Minibinder design against a Pleomorphomonas histidine phosphatase family protein

The target was a histidine phosphatase family protein from Pleomorphomonas, possibly a single domain of it.

Target sequence: MALRLTLIPVPTGNDARAPLFPGRGRLELSPESPGESLAEGVRRRLADADHIVHASEMVLGGGVGGEAAALAEVDYGGWAGRAMAEVAGADPEAFELWRTDMAAAPHGGESFMAVRARVGRWLASIEGRKGHCVALCSPVIARVALTAALDIPLPTIWRLDPTPWSAIELTFHRGRWALRLG

Starting binder sequence: GFKLDLNSDNPVVREFLEQAQIIGDVLIEESKKKAKDGRSPELVEKLYDYVDVFFALTGLDAEAKREVKEKI

Backbone model:
């Protein structure tokens, strides 16, 4: 029996559309937020799931699912809540280092390598499960999880472009994760 | 430096173009002015990289991302 894992990238913004580094603040999720058709797709996947997990900062209505600390948003340290242009303008060398060196954490939080390590441990911890798991997490965490599952280079996170609220479908079978496209 | 056209009906696109203008001005100061209007292929590539990062972190609409890149 294969495990099915559906990752749902949840946009991290609120009413403001400013391009800020995500903070670790509470993110309340409503089935109505993404629009009618998107809300229905998300609801259908949640209703069909055997296990529902979500990032620590997310709150699903009705207390649905369980928290997975390993899926928490990246800790952006002192950059959290700041505009990307403000950070890049104030210290462009640190911003470039962060963008290009997956081991770097000039903001004082987590490097992307550290994030992939904790997400990879979580993926390994669920490999023995059966049925369908649905996981809600930030867009970057979903991308990191994909790189960990498929063993592809971590900088690929900048080259993946999943649709917000869509489903990233993975299966685990005989020791191997596979991505379903289409 | 240089001036981006900030006109858009999409507030996400407008907000990012404002941010891109700020980043572009910083990058021009660091690289010394080499183009007449401050625009260079290297500057455009860097701004494209920043657009990819911004949309990756926020998970915002790919249509908005395309429009931002087109206006840069």
């Amino acid at each position: 029996m294969a495990l099915r894992l559906t990752l749902i990238p949840v946009p991290t913004g609120n009413d403001a559309r400013a391009p800020l580094f995500p903070g670790r603040g509470r993110l309340e999720l409503s089935p109505e937020s993404p629009g009618e058709s998107l809300a229905e797709g998300v609801r259908r996947r949640l209703a069909d799931a055997d296990h529902i997990v979500h990032a620590s900062e997310m709150v699903l209505g009705g207390g649905v699912g369980g928290e997975a600390a390993a899926l928490a948003e990246v800790d952006y340290g002192g950059w959290a809540g700041r505009a990307m242009a403000e950070v890049a303008g104030a210290d462009p060398e640190a911003f470039e280092l962060w963008r290009t060196d997956m081991a770097a954490a000039p903001h004082g939080g987590e490097s992307f390598m550290a994030v992939r390590a904790r997400v990879g441990r979580w993926l390994a911890s669920i490999e023995g499960r059966k049925g369908h798991c649905v996981a809600l997490c930030s867009p970057v965490i979903a991308r990191v999880a994909l790189t960990a599952a498929l063993d592809i280079p971590l900088p690929t996170i900048w080259r993946l472009d999943p649709t917000p609220w869509s489903a990233i479908e993975l299966t685990f079978h005989r020791g191997r994760w596979a991505l379903r496209l289409g | 430096g240089f001036k981006l056209d900030l006109n858009s009906d999409n507030p996400v696109v407008r907000e990012f173009l404002e941010q891109a203008q700020i980043i572009g001005d910083v990058l021009i100061e660091e690289s010394k002015k080499k183009a007449k209007d401050g625009r260079s292929p290297e500057l455009v590539e860097k701004l494209y990289d920043y657009v990819d990062v911004f949309f990756a972190l926020t998970g915002l609409d790919a249509e908005a991302k395309r429009e931002v890149k087109e206006k840069i």

All structures and binding changes described here were predicted by computer, and none was measured in the lab.

Round 1 made I22R and A56D in the starting binder, the first template, and the modelled interaction got weaker. Ile22, in binder helix 1, had rested on the target's Ala85, and Ala56, in helix 2, on the target's Arg143 and Trp158. Both substitutions put a charge where a nonpolar side chain had packed, which may have been costly. The variant had no reliable pose and was dropped.

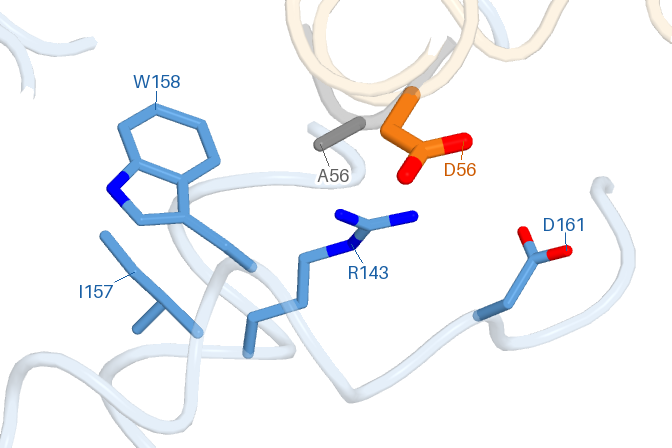
A56D beside target Arg143, Ile157, Trp158 and Asp161, with the old side chain gray, the new one orange and target residues blue. In every panel, a dashed line is a polar contact in that particular model; some don't hold up in repeat predictions, and the text doesn't count them.

Round 2 combined Y50E, A56L and K65Y, and ranked far lower. In the template, Tyr50 lay against target Phe95, and Lys65 in helix 3 formed a salt bridge with target Asp161. The changes removed that ring and that positive charge while adding bulk at position 56. Any of them could have mattered, and the model could not place the variant with confidence. None was kept.

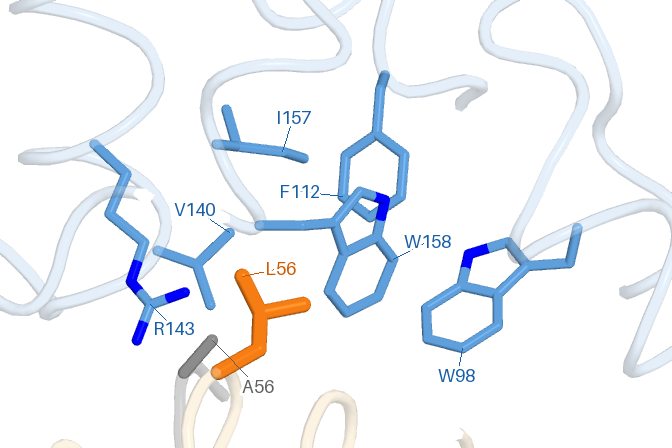
A56L with target Trp98, Val140, Arg143 and Trp158.

With D52K, V53G and F54Y in round 3, the modelled interface deteriorated sharply. Binder Val53 had nestled against target Trp98, Arg99 and Trp158, Phe54 had met target Met84, and Asp52 had only grazed Trp158. Glycine offers no side chain for packing and tends to destabilize helices, making it a plausible cause, though the pose was too uncertain to check. The template stood.

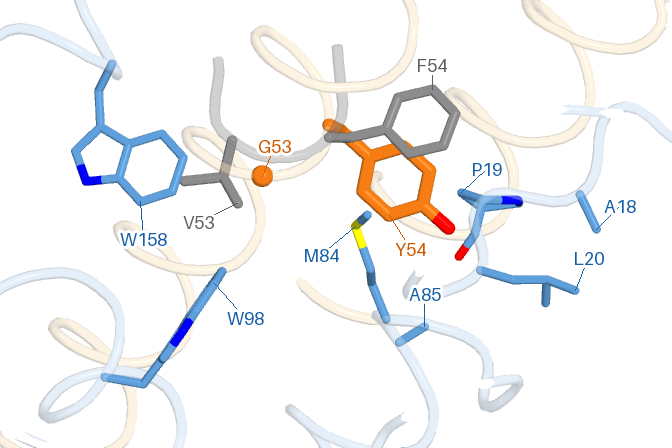
F54Y and V53G, overlaid on the earlier design's pose, with target Pro19, Met84, Trp98 and Trp158.

Round 4 introduced V53T, F54L and D61E, and the ranking hardly moved. Threonine, shaped much like valine, preserved the packing at position 53 and added a hydrogen bond to target Arg99. Leu54 reached target Pro19 as well as Met84, while Glu61, like the aspartate before it, only brushed target Pro164. These conservative substitutions seemed tolerated, but were not carried forward.

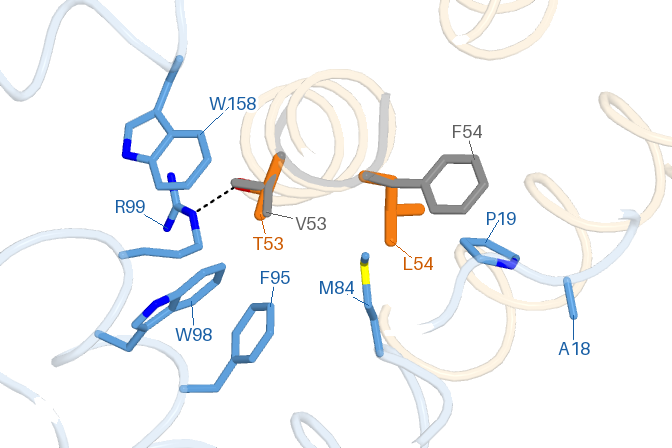
V53T and F54L with target Pro19, Met84, Trp98, Arg99 and Trp158.

P11R and A56Q, in round 5, were predicted to weaken binding. Binder Pro11 had no stable contact with the target, whereas Ala56 sat directly against target Arg143 and Trp158. Glutamine may have been too long for that space, although losing the proline could also have affected helix 1. No dependable pose emerged, and both were discarded.

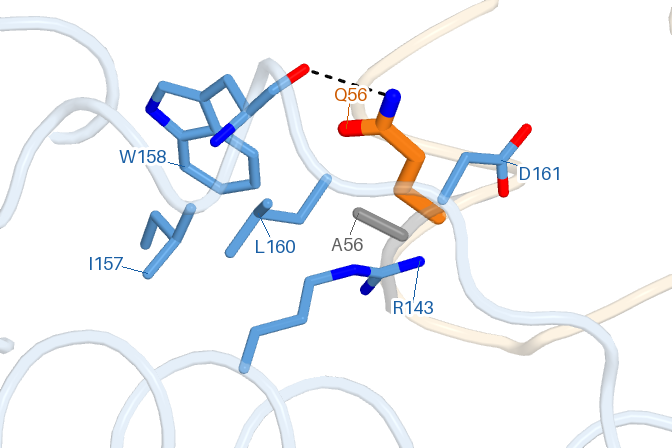
A56Q with target Arg143, Ile157, Trp158 and Asp161.

Round 6 paired I22T with L57F and left the modelled interaction about as strong as before. Leu57, in binder helix 2, had filled a hydrophobic pocket lined by target Phe21, Met84, Trp98, Val140 and Trp158. Phenylalanine fitted there too, trading Phe21 for Pro22 and Tyr76. Thr22 lost touch with target Ala85, and binder Gln19 lost its hydrogen bond to that residue's backbone. Gains and losses may have cancelled, and the template was retained.

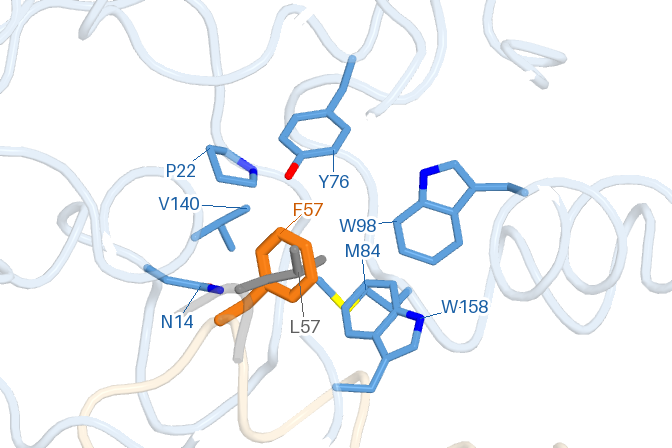
L57F with target Pro22, Tyr76, Met84, Trp98, Val140 and Trp158.

The round 7 variant, carrying Q19F, V53I and A56N, ranked lower. Phenylalanine could not supply the side-chain hydrogen bond that binder Gln19 had made to target Ala85, and the other substitutions enlarged residues already packed against target Trp158. Crowding was possible, but without a trustworthy pose the cause stayed open. The variant was set aside.

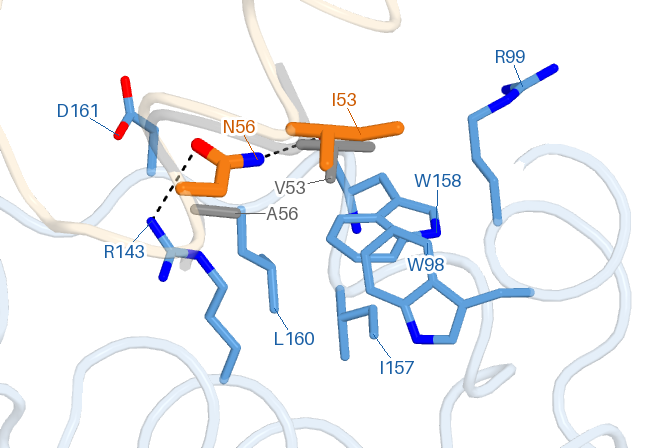
A56N and V53I with target Trp98, Arg99, Arg143 and Trp158.

Round 8 brought E30R and L60Y, and the modelled interaction got much stronger. Binder Glu30 had scarcely reached target Pro92, but arginine lay against it and hydrogen-bonded to the backbone of target Ala90. In the loop after binder helix 2, Leu60 had only skimmed target Pro164, while tyrosine packed on target Gly13 and Asn14 and hydrogen-bonded to their backbone. Binder Ala62 also met target Asp161. Both new side chains combine reach with hydrogen-bond donors, which probably suited the exposed backbone. This design became the template.

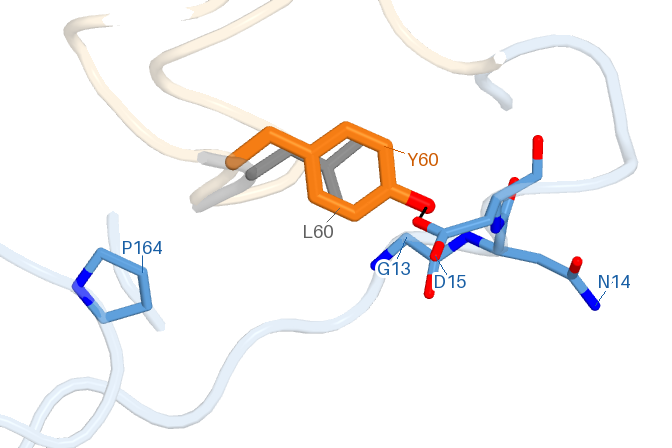
L60Y with target Gly13, Asn14, Asp15 and Pro164.

In round 9, I23S and Y60D were predicted to weaken binding greatly. Binder Ile23 had covered target Ala85 and Ala88, and serine was left with a marginal contact to Ala85. Asp60 gave up the tyrosine's packing and hydrogen bonds at target Gly13 and Asn14. Shortening these side chains apparently loosened separate parts of the interface, in unknown proportions. Neither was adopted.

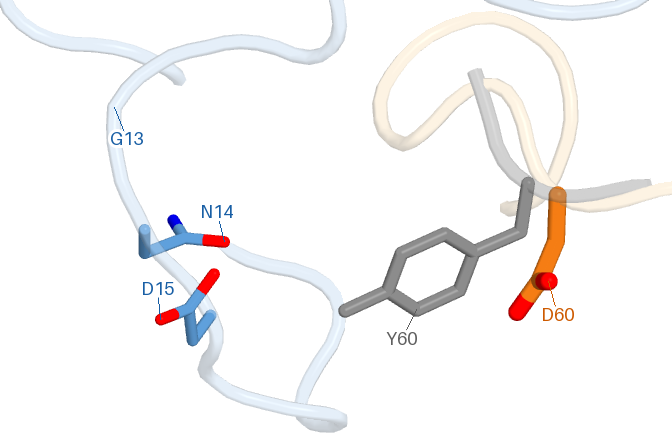
Y60D with target Gly13, Asn14 and Asp15.

Round 10 tested E29K and F54M, and the modelled interface improved. Binder position 29 made no lasting target contact with either residue. Met54 kept the phenylalanine's contact with target Met84 and extended to Pro19, and binder Val53 picked up target Phe95, although the salt bridge from binder Lys46 to target Glu96 was lost. A flexible hydrophobic chain may have fitted better than a ring, but Leu54 had reached the same residues without a gain, so Lys29 could have contributed. Both entered the template.

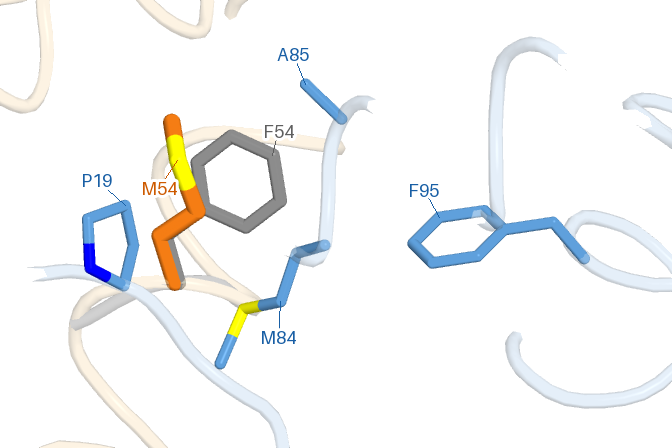
F54M with target Pro19, Met84, Ala85 and Phe95.

D52A and A56N followed in round 11 and ranked far lower. Binder position 52 remained only loosely in touch with target Trp158. Asn56 still packed on target Arg143 and Trp158 and added hydrogen bonds to Arg143 and the backbone of target Ile157. Elsewhere, binder Glu15, Val53 and Ala62 lost contacts with target Ala18, Phe95 and Asp161, respectively. The larger residue may have nudged the binder out of position, though an effect of losing Asp52 could not be excluded. The template was unchanged.

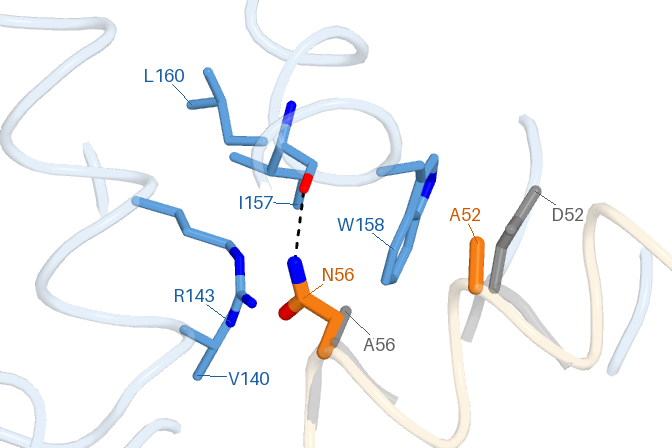
A56N and D52A with target Val140, Arg143, Ile157 and Trp158.

Round 12 applied F16L and M54Y, which made the modelled interaction weaker. Leu16, in binder helix 1, kept little of the phenylalanine's packing on target Pro19. Tyr54 met the same target residues as methionine, Pro19 and Met84, but binder Tyr50 came away from target Ala88 and Phe95. The rigid ring at position 54 may have displaced this neighbor. Both substitutions were dropped.

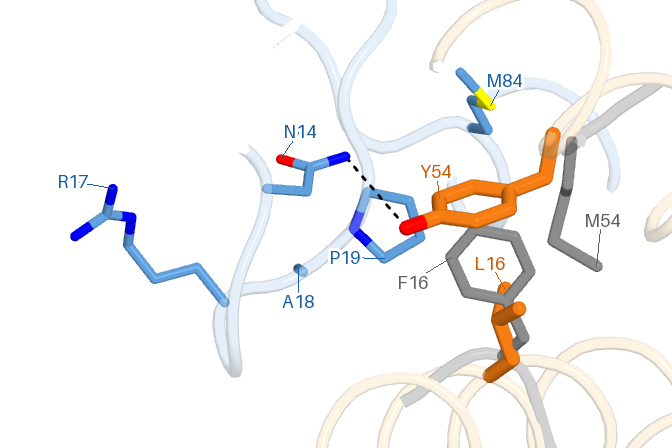
M54Y and F16L with target Ala18, Pro19 and Met84.

After N7D, K33E and L57I in round 13, predicted binding was essentially unchanged. Binder loop positions 7 and 33 had no consistent target contact before or after. Ile57 stayed on target Tyr76 and Met84, exchanging Phe21, Trp98 and Trp158 for Pro22 and Val140. The pocket seemed to accept a differently branched hydrophobic residue, but the variant was not taken forward.

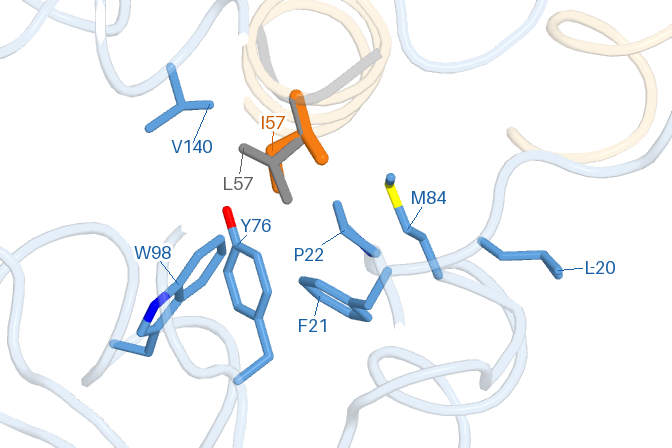
L57I with target Phe21, Pro22, Tyr76, Met84, Trp98 and Val140.

Round 14 put L57I together with K71A, and the design ranked level with the template. Ile57 packed as in the previous round, now with a hydrogen bond from its backbone to target Thr12. Position 71, in binder helix 3, stayed clear of the target. Isoleucine again looked interchangeable with leucine, and the template stood.

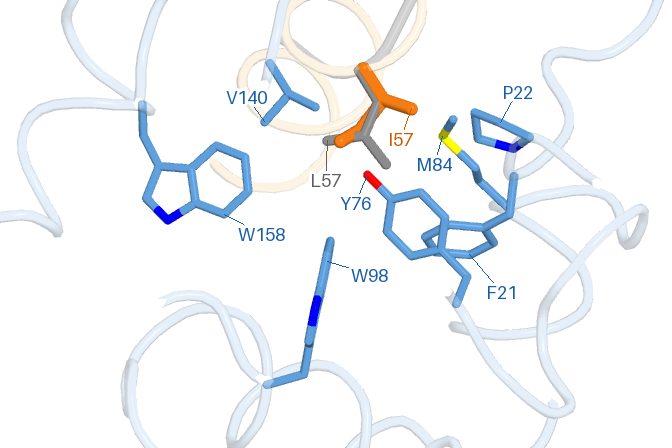
L57I with target Pro22, Tyr76, Met84 and Val140.

Round 15 combined F16P, L57I and A64D, and was predicted to strengthen binding. Pro16 packed on target Pro19 as phenylalanine had, and binder position 64 remained out of contact. Ile57 held the Thr12 hydrogen bond and this time also reached target Phe21 and Trp98. Binder Gln19 gained hydrogen bonds to the backbone of target Pro19 and Met84, and the salt bridge from binder Lys46 to target Glu96 returned. Since L57I had brought no gain before, its companions probably mattered, perhaps with proline reseating helix 1. All three passed into the template.

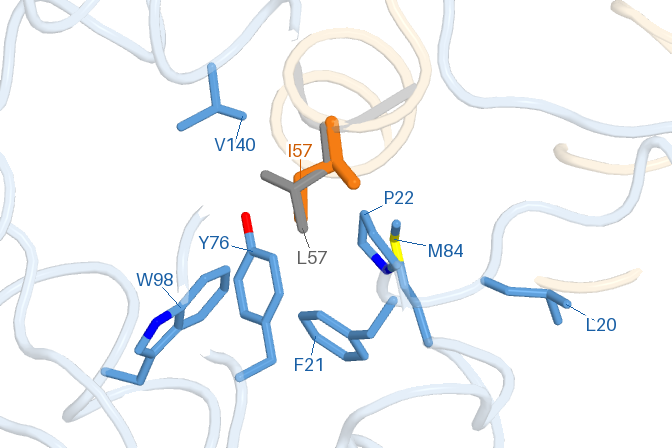
L57I with target Phe21, Pro22, Tyr76, Met84, Trp98 and Val140.

E15A and R30K, in round 16, made no appreciable difference to the modelled interface. Binder Glu15 had lain against target Arg17 and Ala18, a loop that alanine only brushed. Lys30 preserved the arginine's packing on target Pro92. This suggested that position 15 contributed little and that either long basic residue could serve at position 30. Neither substitution was kept.

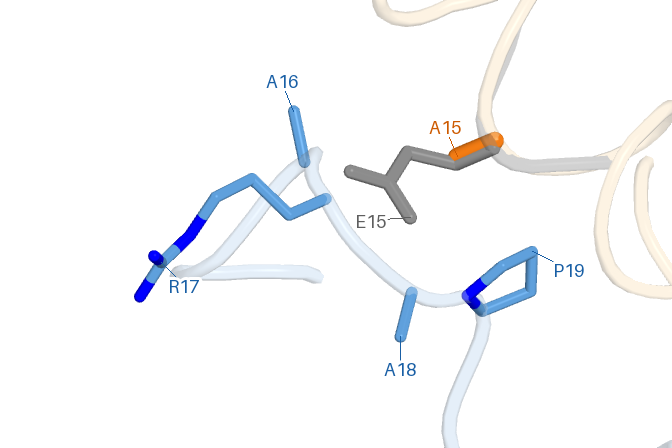
E15A with target Ala16, Arg17, Ala18 and Pro19.

Round 17 made Q19N and A56V, and the variant ranked lower. The shorter Asn19 still hydrogen-bonded to the backbone of target Ala85, but no longer to Pro19 or Met84. Val56 kept alanine's partners, target Arg143 and Trp158, while binder Ile57 lost target Phe21 and Val140. Extra bulk at position 56 may have partly lifted its neighbor from the pocket. The template was retained.

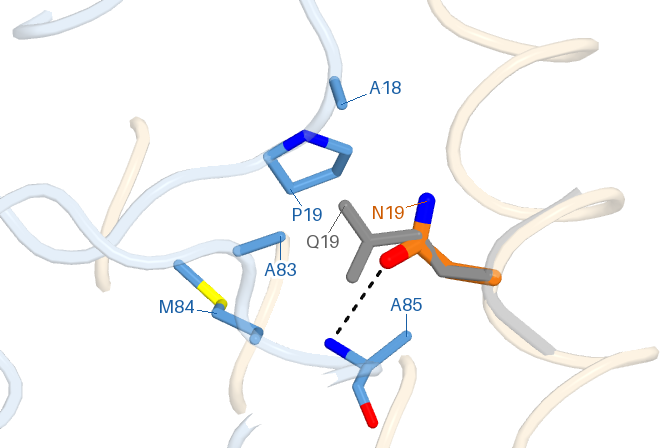
Q19N with target Pro19, Met84 and Ala85.

The best design was the one from round 15, carrying F16P, E29K, R30 in place of the original glutamate (E30R), F54M, L57I, L60Y and A64D. It ranked far above the start and had a confidently predicted interface.

Final binder sequence: GFKLDLNSDNPVVREPLEQAQIIGDVLIKRSKKKAKDGRSPELVEKLYDYVDVMFAITGYDAEDKREVKEKI

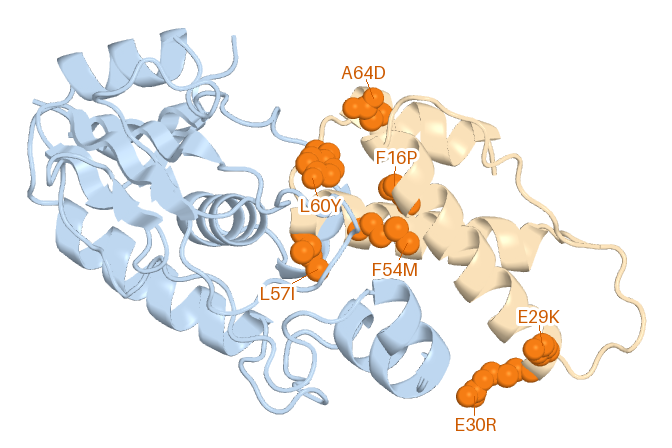
The final complex, with the target pale blue, the binder pale orange and side chains that differ from the start as orange spheres.

Overall, the predictions favored a hydrophobic face on binder helix 2, although no substitution was tested alone. Position 57 took leucine, isoleucine or phenylalanine in the target pocket around Met84, Trp98 and Val140. Beside it, the preferred residues were methionine at 54, valine or the similarly sized threonine at 53, and Tyr50 against target Phe95. Position 56, facing target Arg143 and Trp158, appeared to need alanine's small size, since every variant with a larger residue there ranked lower.

Around that core, the predictions favored Gln19 for reaching target backbone, Ile23 over target Ala85 and Ala88, and arginine or lysine at 30 against target Pro92. Tyrosine was favored at 60, although its contacts with target Gly13 and Asn14 were not evident in the final model. Binder Lys46, Asp49 and Lys65 complemented the charges of target Glu96, Arg99 and Asp161. Besides bulk at 56, the changes to avoid, judging from the lower-ranked combinations, were glycine at 53, tyrosine at 54, replacement of Gln19, and short polar or acidic residues at 23, 50 and 60.